# Antibody Fv mutations at the surface of a Mop domain-containing protein

Target, a Mop domain-containing protein: MSQVPDASGVQIGAAAQALGVSVDTLRRWERDGRITFDRVGNRRSLPAAELARLLRERGTNTRSSARNRLTGVVVAVQRDGVMAQVDLACGPFRIVSLMSREAVDELDLKPGDTATASVKATTVVVERSG

Starting Fv, with heavy (HC) and light (LC) chains each numbered sequentially: VH: QVQLQESGPGLVKPSETLSLTCTVSGFSITGYYWHWVRQAPGKGLEWLGVILPYGETSYNTPFTSRLTISVDTSKNQFSLKLSSVTAADTAVYYCARQLVKALDHWGQGTLVTVSS VL: EIVLTQSPDFQSVTPKEKVTITCRASQSVGSILHWYQQKPDQSPKLLIKHASYLDSGIPSRFSGSGSGTDFTLTINSLEAEDAATYYCQQNSSDPSTFGQGTKLEIK

Here is the predicted structure of the unmutated complex.
């Protein structure tokens, strides 16, 4: 039986991964009425718009003009005479930022602090996995 | 005052494993990124890979199957192993520290010759 | 992989003259582009970091400029001790890469 994923929908496994929750959690949310899956054959498909709504709801209420915000924990801060490097652990990902030394000093970032990386859409590169 | 010194055998037979150690003195190895770079005789610099805090590594594409970089914090050292070497692996090998994306300290370099 | 192309490959120069070396990246590297000087039989030495900032102890006759894809290293009033090979390096994206090098010799 061929699987033809709807371009507007996301399979429950992929949706769970993107939301950072278990598949069982998403099933519980459906039972609770928080989300609605489409049925395509025997498979649950989460509409892309619904996934986008859920991602916005789980994000921080502190919004900036940048659309891509990644909240994590500072794991390293390095400074030289003019610049600084901040490493964030954002879930399974390490995000590295290069900033002016002054900016890091003003933020007073230390390992262990919670911080958010903001990334301009124009600098995000998408490549096919695998 | 940060000093880096590469050490290891200067001659390695083909198909064997090239193994080098970089000893860091004057500063703790923890909290920095550590690179290996090589330079074949008369040629330019070739980036091999980096080890990050907590042991994460990234390797240059041609070396992903043969290269291992590791750190020993108790000895303040990090190491390179390159398996299945050929004459093309003959080079001067450098270790280097990264500070804020730049390689600000380099070892003296050690020549490794791959020959029968 | 980001390819860095330096120009020229080789230049023979007269002391006290201005020297310009370029580095062009195949994709934008922002300002994460560094210059290294390597004298014969020596390790590379960090010269300029972040495109335009001199490392500690580097003479002010050296300067760097550029961002994105086009970068320049300038030596104002070349001195004999500046005879060396110069490399640019991007560390914006893995794998980190170096330019092929520019060798400067004194006439």
């Amino acid at each position: 039986m061929s699987q033809v994923p709807d371009a507007s929908g996301v399979q429950i496994g992929a949706a769970a991964q993107a939301l950072g929750v278990s598949v069982d959690t998403l099933r519980r949310w459906e039972r609770d009425g928080r989300i609605t899956f489409d049925r395509v054959g025997n498979r649950r498909s989460l509409p892309a718009a619904e996934l986008a709504r859920l991602l916005r709801e789980r994000g921080t209420n502190t919004r900036s003009s940048a659309r891509n915000r990644l909240t994590g924990v500072v794991v390293a801060v390095q400074r030289d005479g003019v610049m600084a490097q901040v490493d964030l652990a954002c879930g399974p990902f390490r995000i590295v930022s290069l900033m002016s030394r002054e900016a890091v000093d003003e933020l007073d970032l230390k390992p262990g602090d919670t911080a958010t990386a903001s990334v301009k859409a124009t600098t995000v590169v998408v490549e096919r996995s695998g | 005052q940060v000093q880096l010194q590469e050490s290891g055998p200067g001659l390695v037979k083909p198909s064997e494993t090239l193994s080098l150690t970089c000893t860091v003195s004057g500063f703790s190895i923890t909290g920095y990124y550590w690179h290996w770079v090589r330079q074949a005789p008369g040629k330019g610099l070739e980036w091999l890979g980096v080890i990050l805090p907590y042991g994460e590594t990234s390797y240059n594409t041609p070396f992903t199957s043969r290269l291992t970089i590791s750190v020993d914090t108790s000895k303040n050292q990090f190491s390179l192993k390159l398996s299945s070497v050929t004459a093309a692996d003959t080079a001067v090998y450098y270790c280097a520290r990264q500070l804020v994306k730049a390689l600000d300290h380099w070892g003296q370099g050690t020549l490794v010759t791959v020959s029968s | 992989e980001i390819v860095l192309t330096q120009s020229p490959d080789f230049q023979s120069v007269t002391p006290k003259e201005k020297v310009t070396i370029t580095c062009r990246a195949s994709q934008s590297v922002g300002s994460i582009l560094h210059w290294y000087q390597q004298k014969p039989d020596q390790s590379p030495k960090l010269l300029i970091k972040h495109a335009s900032y001199l490392d500690s102890g580097i003479p002010s006759r050296f300067s760097g400029s550029g961002s994105g894809t086009d970068f320049t290293l300038t030596i104002n009033s070349l001195e004999a001790e500046d005879a060396a090979t110069y490399y640019c390096q991007q560390n914006s994206s893995d794998p980190s890469t170096f330019g092929q090098g520019t060798k400067l010799e004194i006439k």

All structures and effects on binding are computed predictions, not measurements.

## The second CDR loops and HC CDR3

The first mutant has asparagine in place of HC Leu52, aspartate in place of HC Glu56 and alanine in place of LC Ser92. The original leucine lies against target Arg94, the glutamate forms a salt bridge with it, and the serine has no lasting contact. The mutant ranks about level with the parent sequence, which is retained. Both contacts largely disappear, as does a backbone hydrogen bond from HC Val100 to target Gln78. HC Tyr54 may compensate by engaging target Asp87 and Arg94.

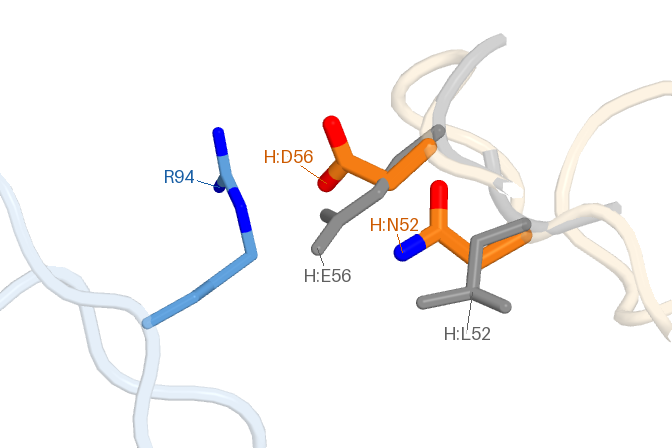
Aspartate in place of HC Glu56 and asparagine in place of HC Leu52, with old side chains (gray) overlaid on the new pose, new ones in orange and target Arg94 in blue. These views use one predicted model apiece and draw its polar contacts as dashes; the text counts only contacts that most of the models share.

The next mutant carries alanine in place of HC Pro53, which has no stable contact, and phenylalanine in place of LC Tyr53, which rests on target Val82. Predicted binding is essentially unchanged, and neither mutation is kept. Phenylalanine preserves the contact, suggesting that the hydroxyl is dispensable there.

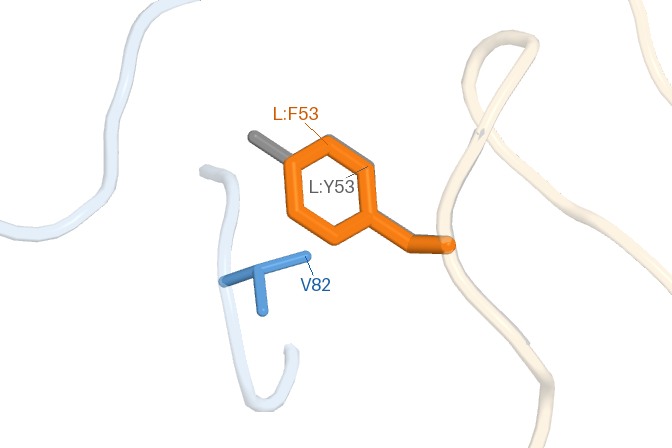
Phenylalanine in place of LC Tyr53 beside target Val82, with the old binder overlaid on the new pose.

Alanine in place of HC Gln98 removes a side chain that hydrogen-bonds to target Gln85. This mutant ranks better and becomes the parent sequence. The alanine only grazes target Gln78, and HC Gly31 loses its backbone hydrogen bond to that residue, but HC Val100 gains contact with target Leu98. A smaller side chain may let the loop settle against this hydrophobic surface.

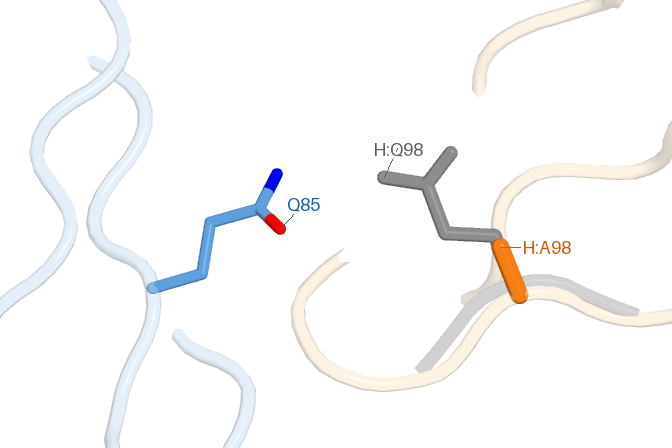
Alanine in place of HC Gln98, shown with target Gln85.

## The loops around target Asp87 and Arg94

Three mutations come together: phenylalanine in place of HC Tyr33, asparagine in place of HC Tyr54 and arginine in place of LC Tyr53. The first tyrosine hydrogen-bonds to target Gln85 and Asp87, the second touches target Val75 and bonds to its backbone, and the third covers target Val82. The mutant scores far below the parent sequence and is discarded. It cannot be placed reliably on the target, so its contacts are unknown. Loss of hydroxyl groups and aromatic surface is a plausible cause, but no single mutation can be blamed.

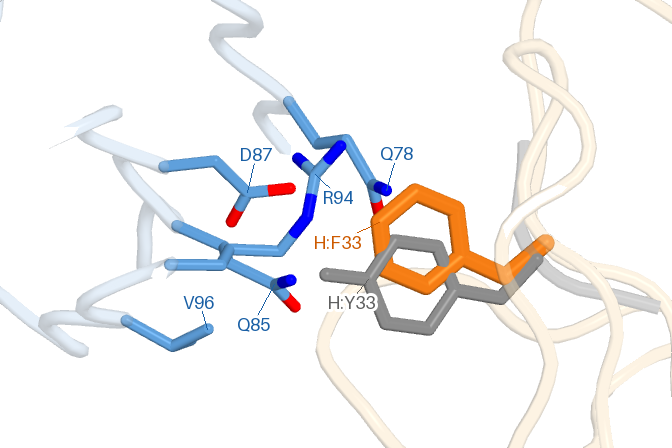
Phenylalanine in place of HC Tyr33, overlaid on the earlier pose with target Gln78, Gln85, Asp87, Arg94 and Val96.

Alanine in place of HC Leu52 and tyrosine in place of HC Glu56 alter the packing contact and the salt bridge with target Arg94. The pair is computed to be favorable and is carried forward. The alanine makes no stable contact, while the new ring lies against the arginine. HC Tyr33 gains a hydrogen bond to that arginine, and HC Tyr54 trades its bond to target Val75 for one to target Asp87 and reaches target Ala76. An aromatic face suits the flat, positive guanidinium group, and alanine may make room for the surrounding rings.

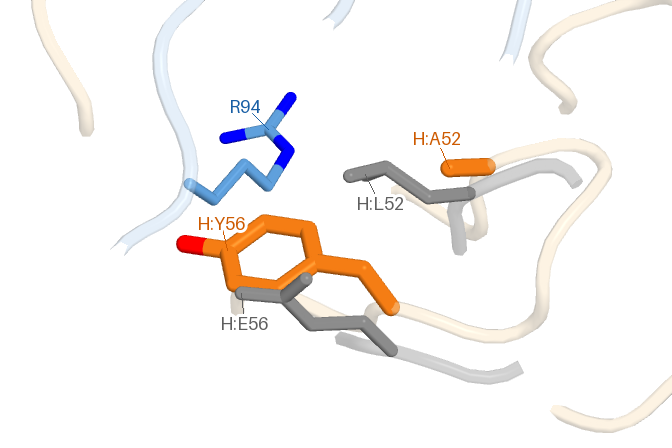
Tyrosine in place of HC Glu56 and alanine in place of HC Leu52, shown with target Arg94.

Aspartate is then introduced in place of both HC Tyr56, which flanks target Arg94, and HC Ala98, whose backbone bonds to target Gln78. The combination is predicted to impair binding and is dropped. The backbone bond survives and HC Asp56 forms a salt bridge with the arginine. However, HC Tyr33 and HC Tyr54 lose their hydrogen bonds to it, and HC Tyr33 also releases target Gln85. The charge pair apparently does not repay these losses.

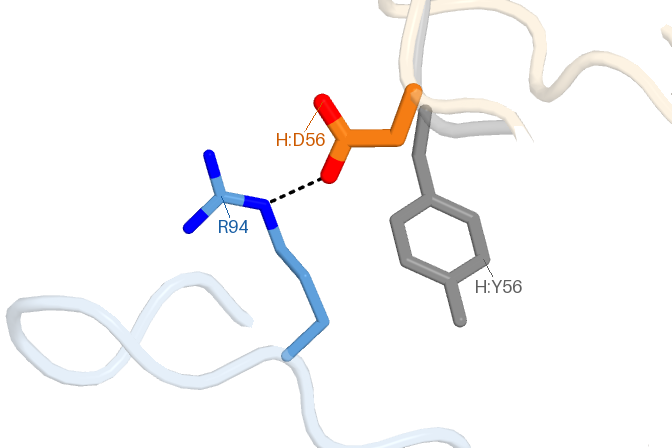
Aspartate in place of HC Tyr56, shown with target Arg94.

Another mutant combines serine in place of HC Tyr33, tyrosine in place of HC Leu99 and methionine in place of LC Tyr53. On the target, the first original residue bonds to Gln85, Asp87 and Arg94, the second contacts Gln78 and Asp80, and the third contacts Val82. It ranks far worse, so the parent sequence stands. In a shifted pose, the serine bonds only to target Arg94, the new tyrosine bonds to the backbone of target Arg79, and the methionine meets target Asp80. HC Tyr54 leaves target Ala76 and Asp87, so disruption of the tyrosine network probably contributes.

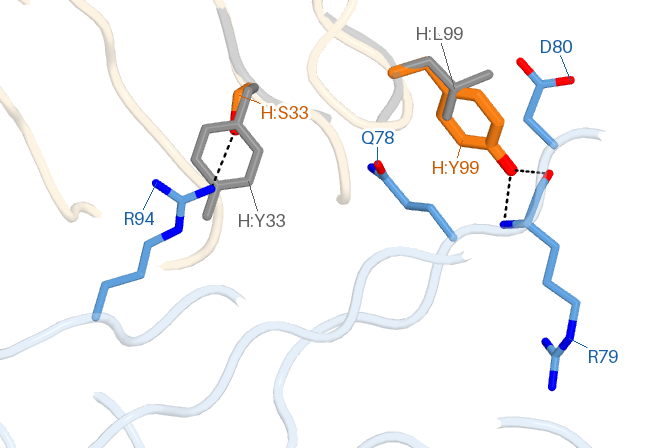
Tyrosine in place of HC Leu99 and serine in place of HC Tyr33 with target Gln78, Arg79, Asp80 and Arg94, the old binder overlaid on the new pose.

Isoleucine in place of HC Tyr56 and arginine in place of HC Lys101 change residues lying against target Arg94 and Leu98, respectively. The result is computed to be unfavorable and is not kept. Both contacts persist, but HC Tyr33 and HC Tyr54 stop bonding to target Arg94, and HC Ala98 loses its backbone bond to target Gln78. An aliphatic side chain may position the target arginine less well than a ring does.

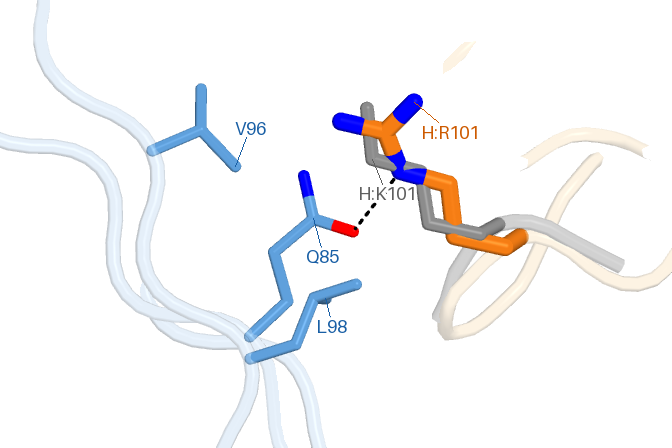
Arginine in place of HC Lys101, shown with target Gln85, Val96 and Leu98.

## The interface rim and HC CDR2

Glutamate in place of LC Asp55 lengthens a residue with no regular target contact. The mutant scores about the same, leaving the parent sequence unchanged. Glutamate keeps the charge and likewise finds no partner, which fits the neutral result.

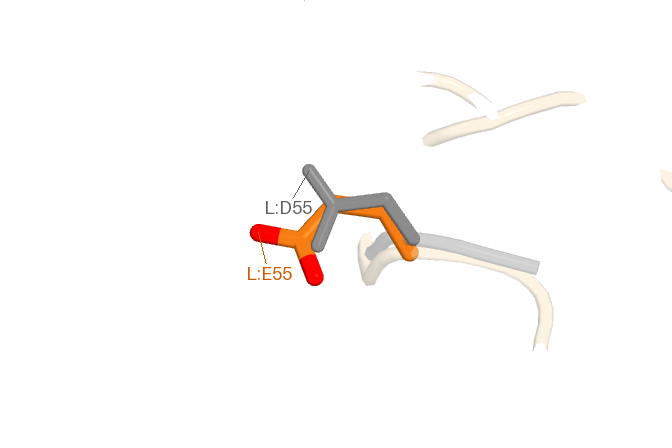
Glutamate in place of LC Asp55, with no target residue near enough to draw.

Valine in place of HC Tyr56 alters only the residue flanking target Arg94. This mutant ranks worse and is set aside. Valine scarcely reaches the arginine, and two hydrogen bonds disappear, from HC Tyr33 to target Arg94 and from HC Ala98 to target Gln78. The ring thus seems to support contacts beyond its own.

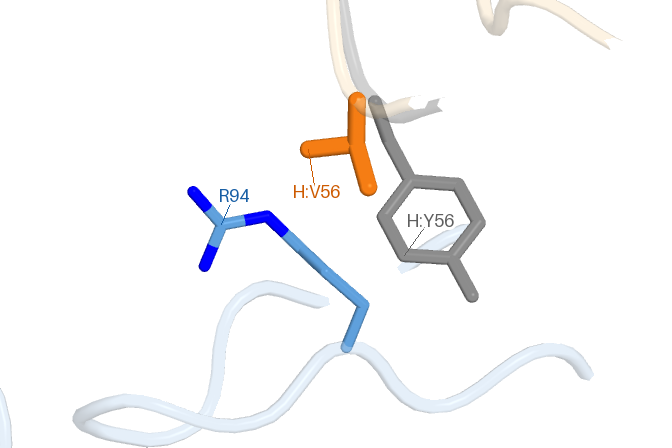
Valine in place of HC Tyr56, shown with target Arg94.

Phenylalanine in place of HC Tyr32, which brushes target Gln78, is paired with alanine in place of HC Tyr56, the neighbor of target Arg94. The mutant scores below the parent sequence and is not adopted. Phenylalanine keeps the marginal contact, whereas alanine has no stable one. HC Tyr33 and HC Tyr54 lose their bonds to target Arg94, and the latter also its bond to target Asp87, making the missing ring the likelier cause.

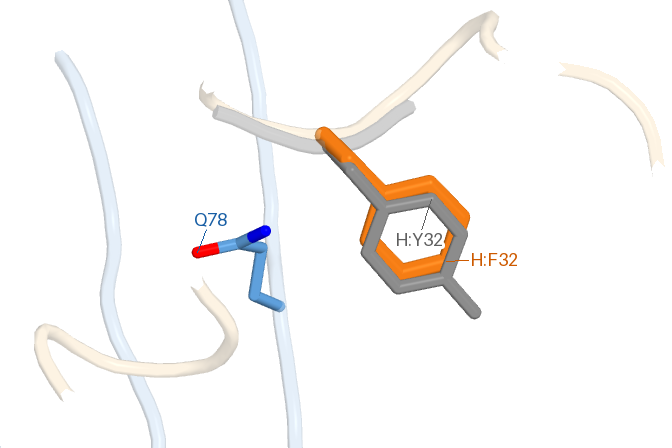
Phenylalanine in place of HC Tyr32, shown with target Gln78.

## The CDR3 loops and the target strand from Arg94 to Leu98

The next mutant has arginine in place of HC Lys101, glutamate in place of LC Asp55 and histidine in place of LC Pro95. Of the original residues, only the lysine has a stable contact, with target Leu98. The set is predicted to improve binding, and all three mutations enter the parent sequence. LC Asp94 gains a salt bridge to target Arg94, although neither new LC residue engages the target steadily. HC Arg101 still touches target Leu98, which HC Val100 releases, and approaches the like charge of target Arg94. Replacing proline may free the LC loop to form the bridge, but no mutant isolates this effect.

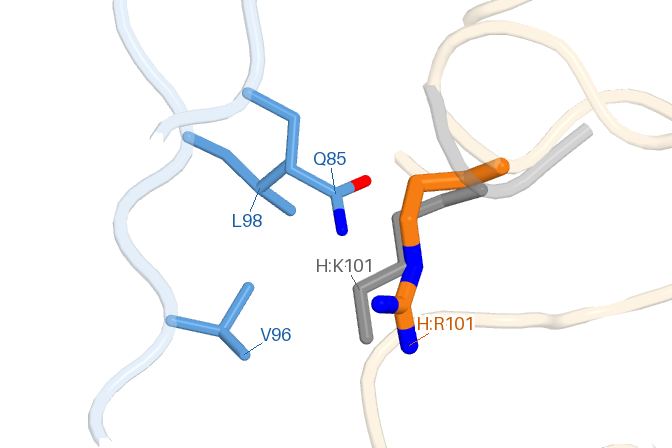
Arginine in place of HC Lys101, shown with target Gln85, Val96 and Leu98.

Arginine in place of HC Tyr32, which grazes target Gln78, accompanies lysine in place of HC Arg101, which touches target Leu98 and lies near target Arg94. Together they are computed to be unfavorable, and neither is retained. HC Arg32 lies against target Gln78 and the lysine keeps target Leu98. However, HC Tyr33 loses its bond to target Gln85, and HC Tyr54 loses its contact with target Ala76 and its bond to target Asp87. Either mutation could be disturbing these tyrosines.

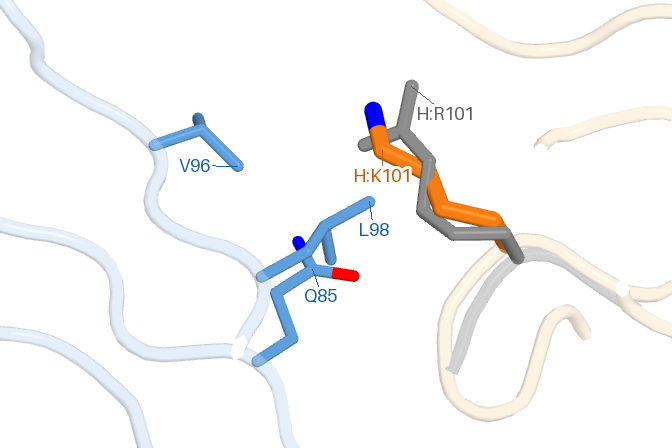
Lysine in place of HC Arg101, shown with target Gln85, Val96 and Leu98.

A further mutant has aspartate in place of HC Tyr54, tryptophan in place of HC Leu99 and tyrosine in place of LC Asp94. On the target, the original tyrosine spans Val75, Ala76, Asp87 and Arg94, the leucine contacts Gln78 and Asp80, and the aspartate pairs with Arg94. The mutant ranks far worse and is rejected. HC Asp54 and LC Tyr94 hardly reach the target. The tryptophan touches target Gln78 and bonds to the backbone of target Arg79, while HC Ala98 loses its backbone bond. Removing two partners of target Arg94 probably explains much of the decline.

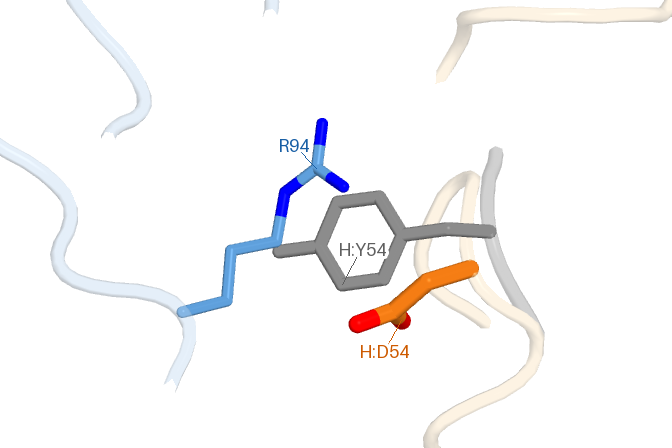
Aspartate in place of HC Tyr54 with target Arg94, the old binder overlaid on the new pose.

Aspartate in place of HC Tyr56, now as a single mutation, exchanges the ring beside target Arg94 for a negative charge. It is predicted to impair binding and is not kept. A salt bridge forms and HC Arg101 no longer sits close to the target arginine, yet HC Tyr33 and HC Tyr54 again lose their bonds to that residue. Aromatic packing appears to serve this position better than charge pairing.

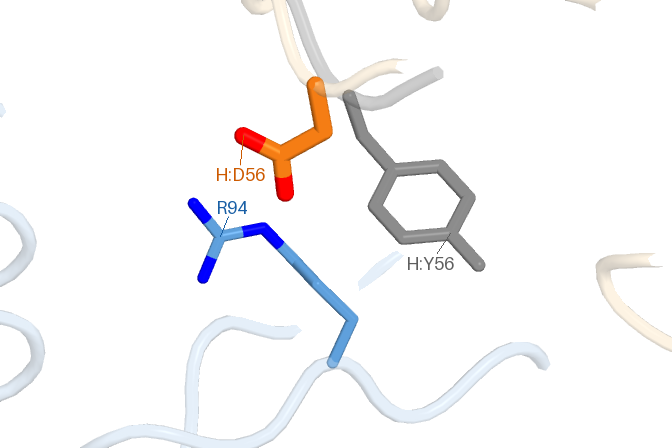
Aspartate in place of HC Tyr56, shown with target Arg94.

## The complete interface

The best design overall is: VH: QVQLQESGPGLVKPSETLSLTCTVSGFSITGYYWHWVRQAPGKGLEWLGVIAPYGYTSYNTPFTSRLTISVDTSKNQFSLKLSSVTAADTAVYYCARALVRALDHWGQGTLVTVSS VL: EIVLTQSPDFQSVTPKEKVTITCRASQSVGSILHWYQQKPDQSPKLLIKHASYLESGIPSRFSGSGSGTDFTLTINSLEAEDAATYYCQQNSSDHSTFGQGTKLEIK

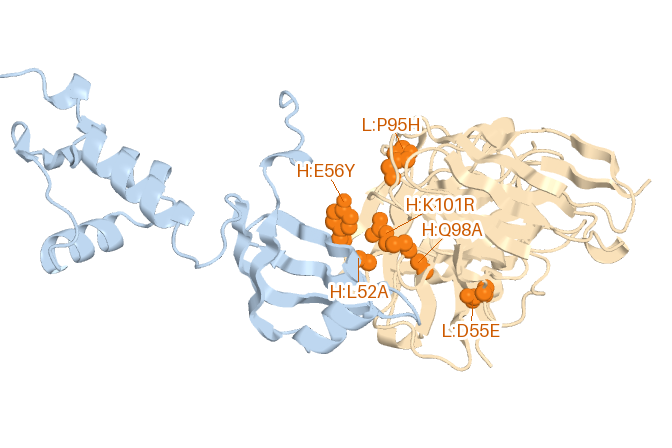
The final complex, with the target in pale blue, the binder in pale orange and side chains that differ from the start as orange spheres.

This design carries HC Ala52, Tyr56, Ala98 and Arg101 with LC Glu55 and His95. It ranks far better than the starting Fv, and its interface is modelled with moderate confidence.

The predictions favor tyrosines around target Asp87 and Arg94: HC Tyr33 and HC Tyr54 for hydrogen bonds, and HC Tyr56 for packing against the arginine, with LC Asp94 supplying the countercharge. They also favor a small residue at HC position 98, beside the hydrophobic HC Leu99 and HC Val100 that cover the region of target Gln78 to Asp80. LC Tyr53 contacts target Val82 and appears replaceable by phenylalanine. LC Lys49 and LC His50 engage target Asp80, and LC Ile32 joins HC Arg101 on target Leu98, although these three LC positions are never varied.

The predictions disfavor acidic or aliphatic replacements for HC Tyr56, even when a salt bridge results. They also argue against replacing HC Tyr33 or HC Tyr54: every such mutant ranks far worse, though each carries other mutations too.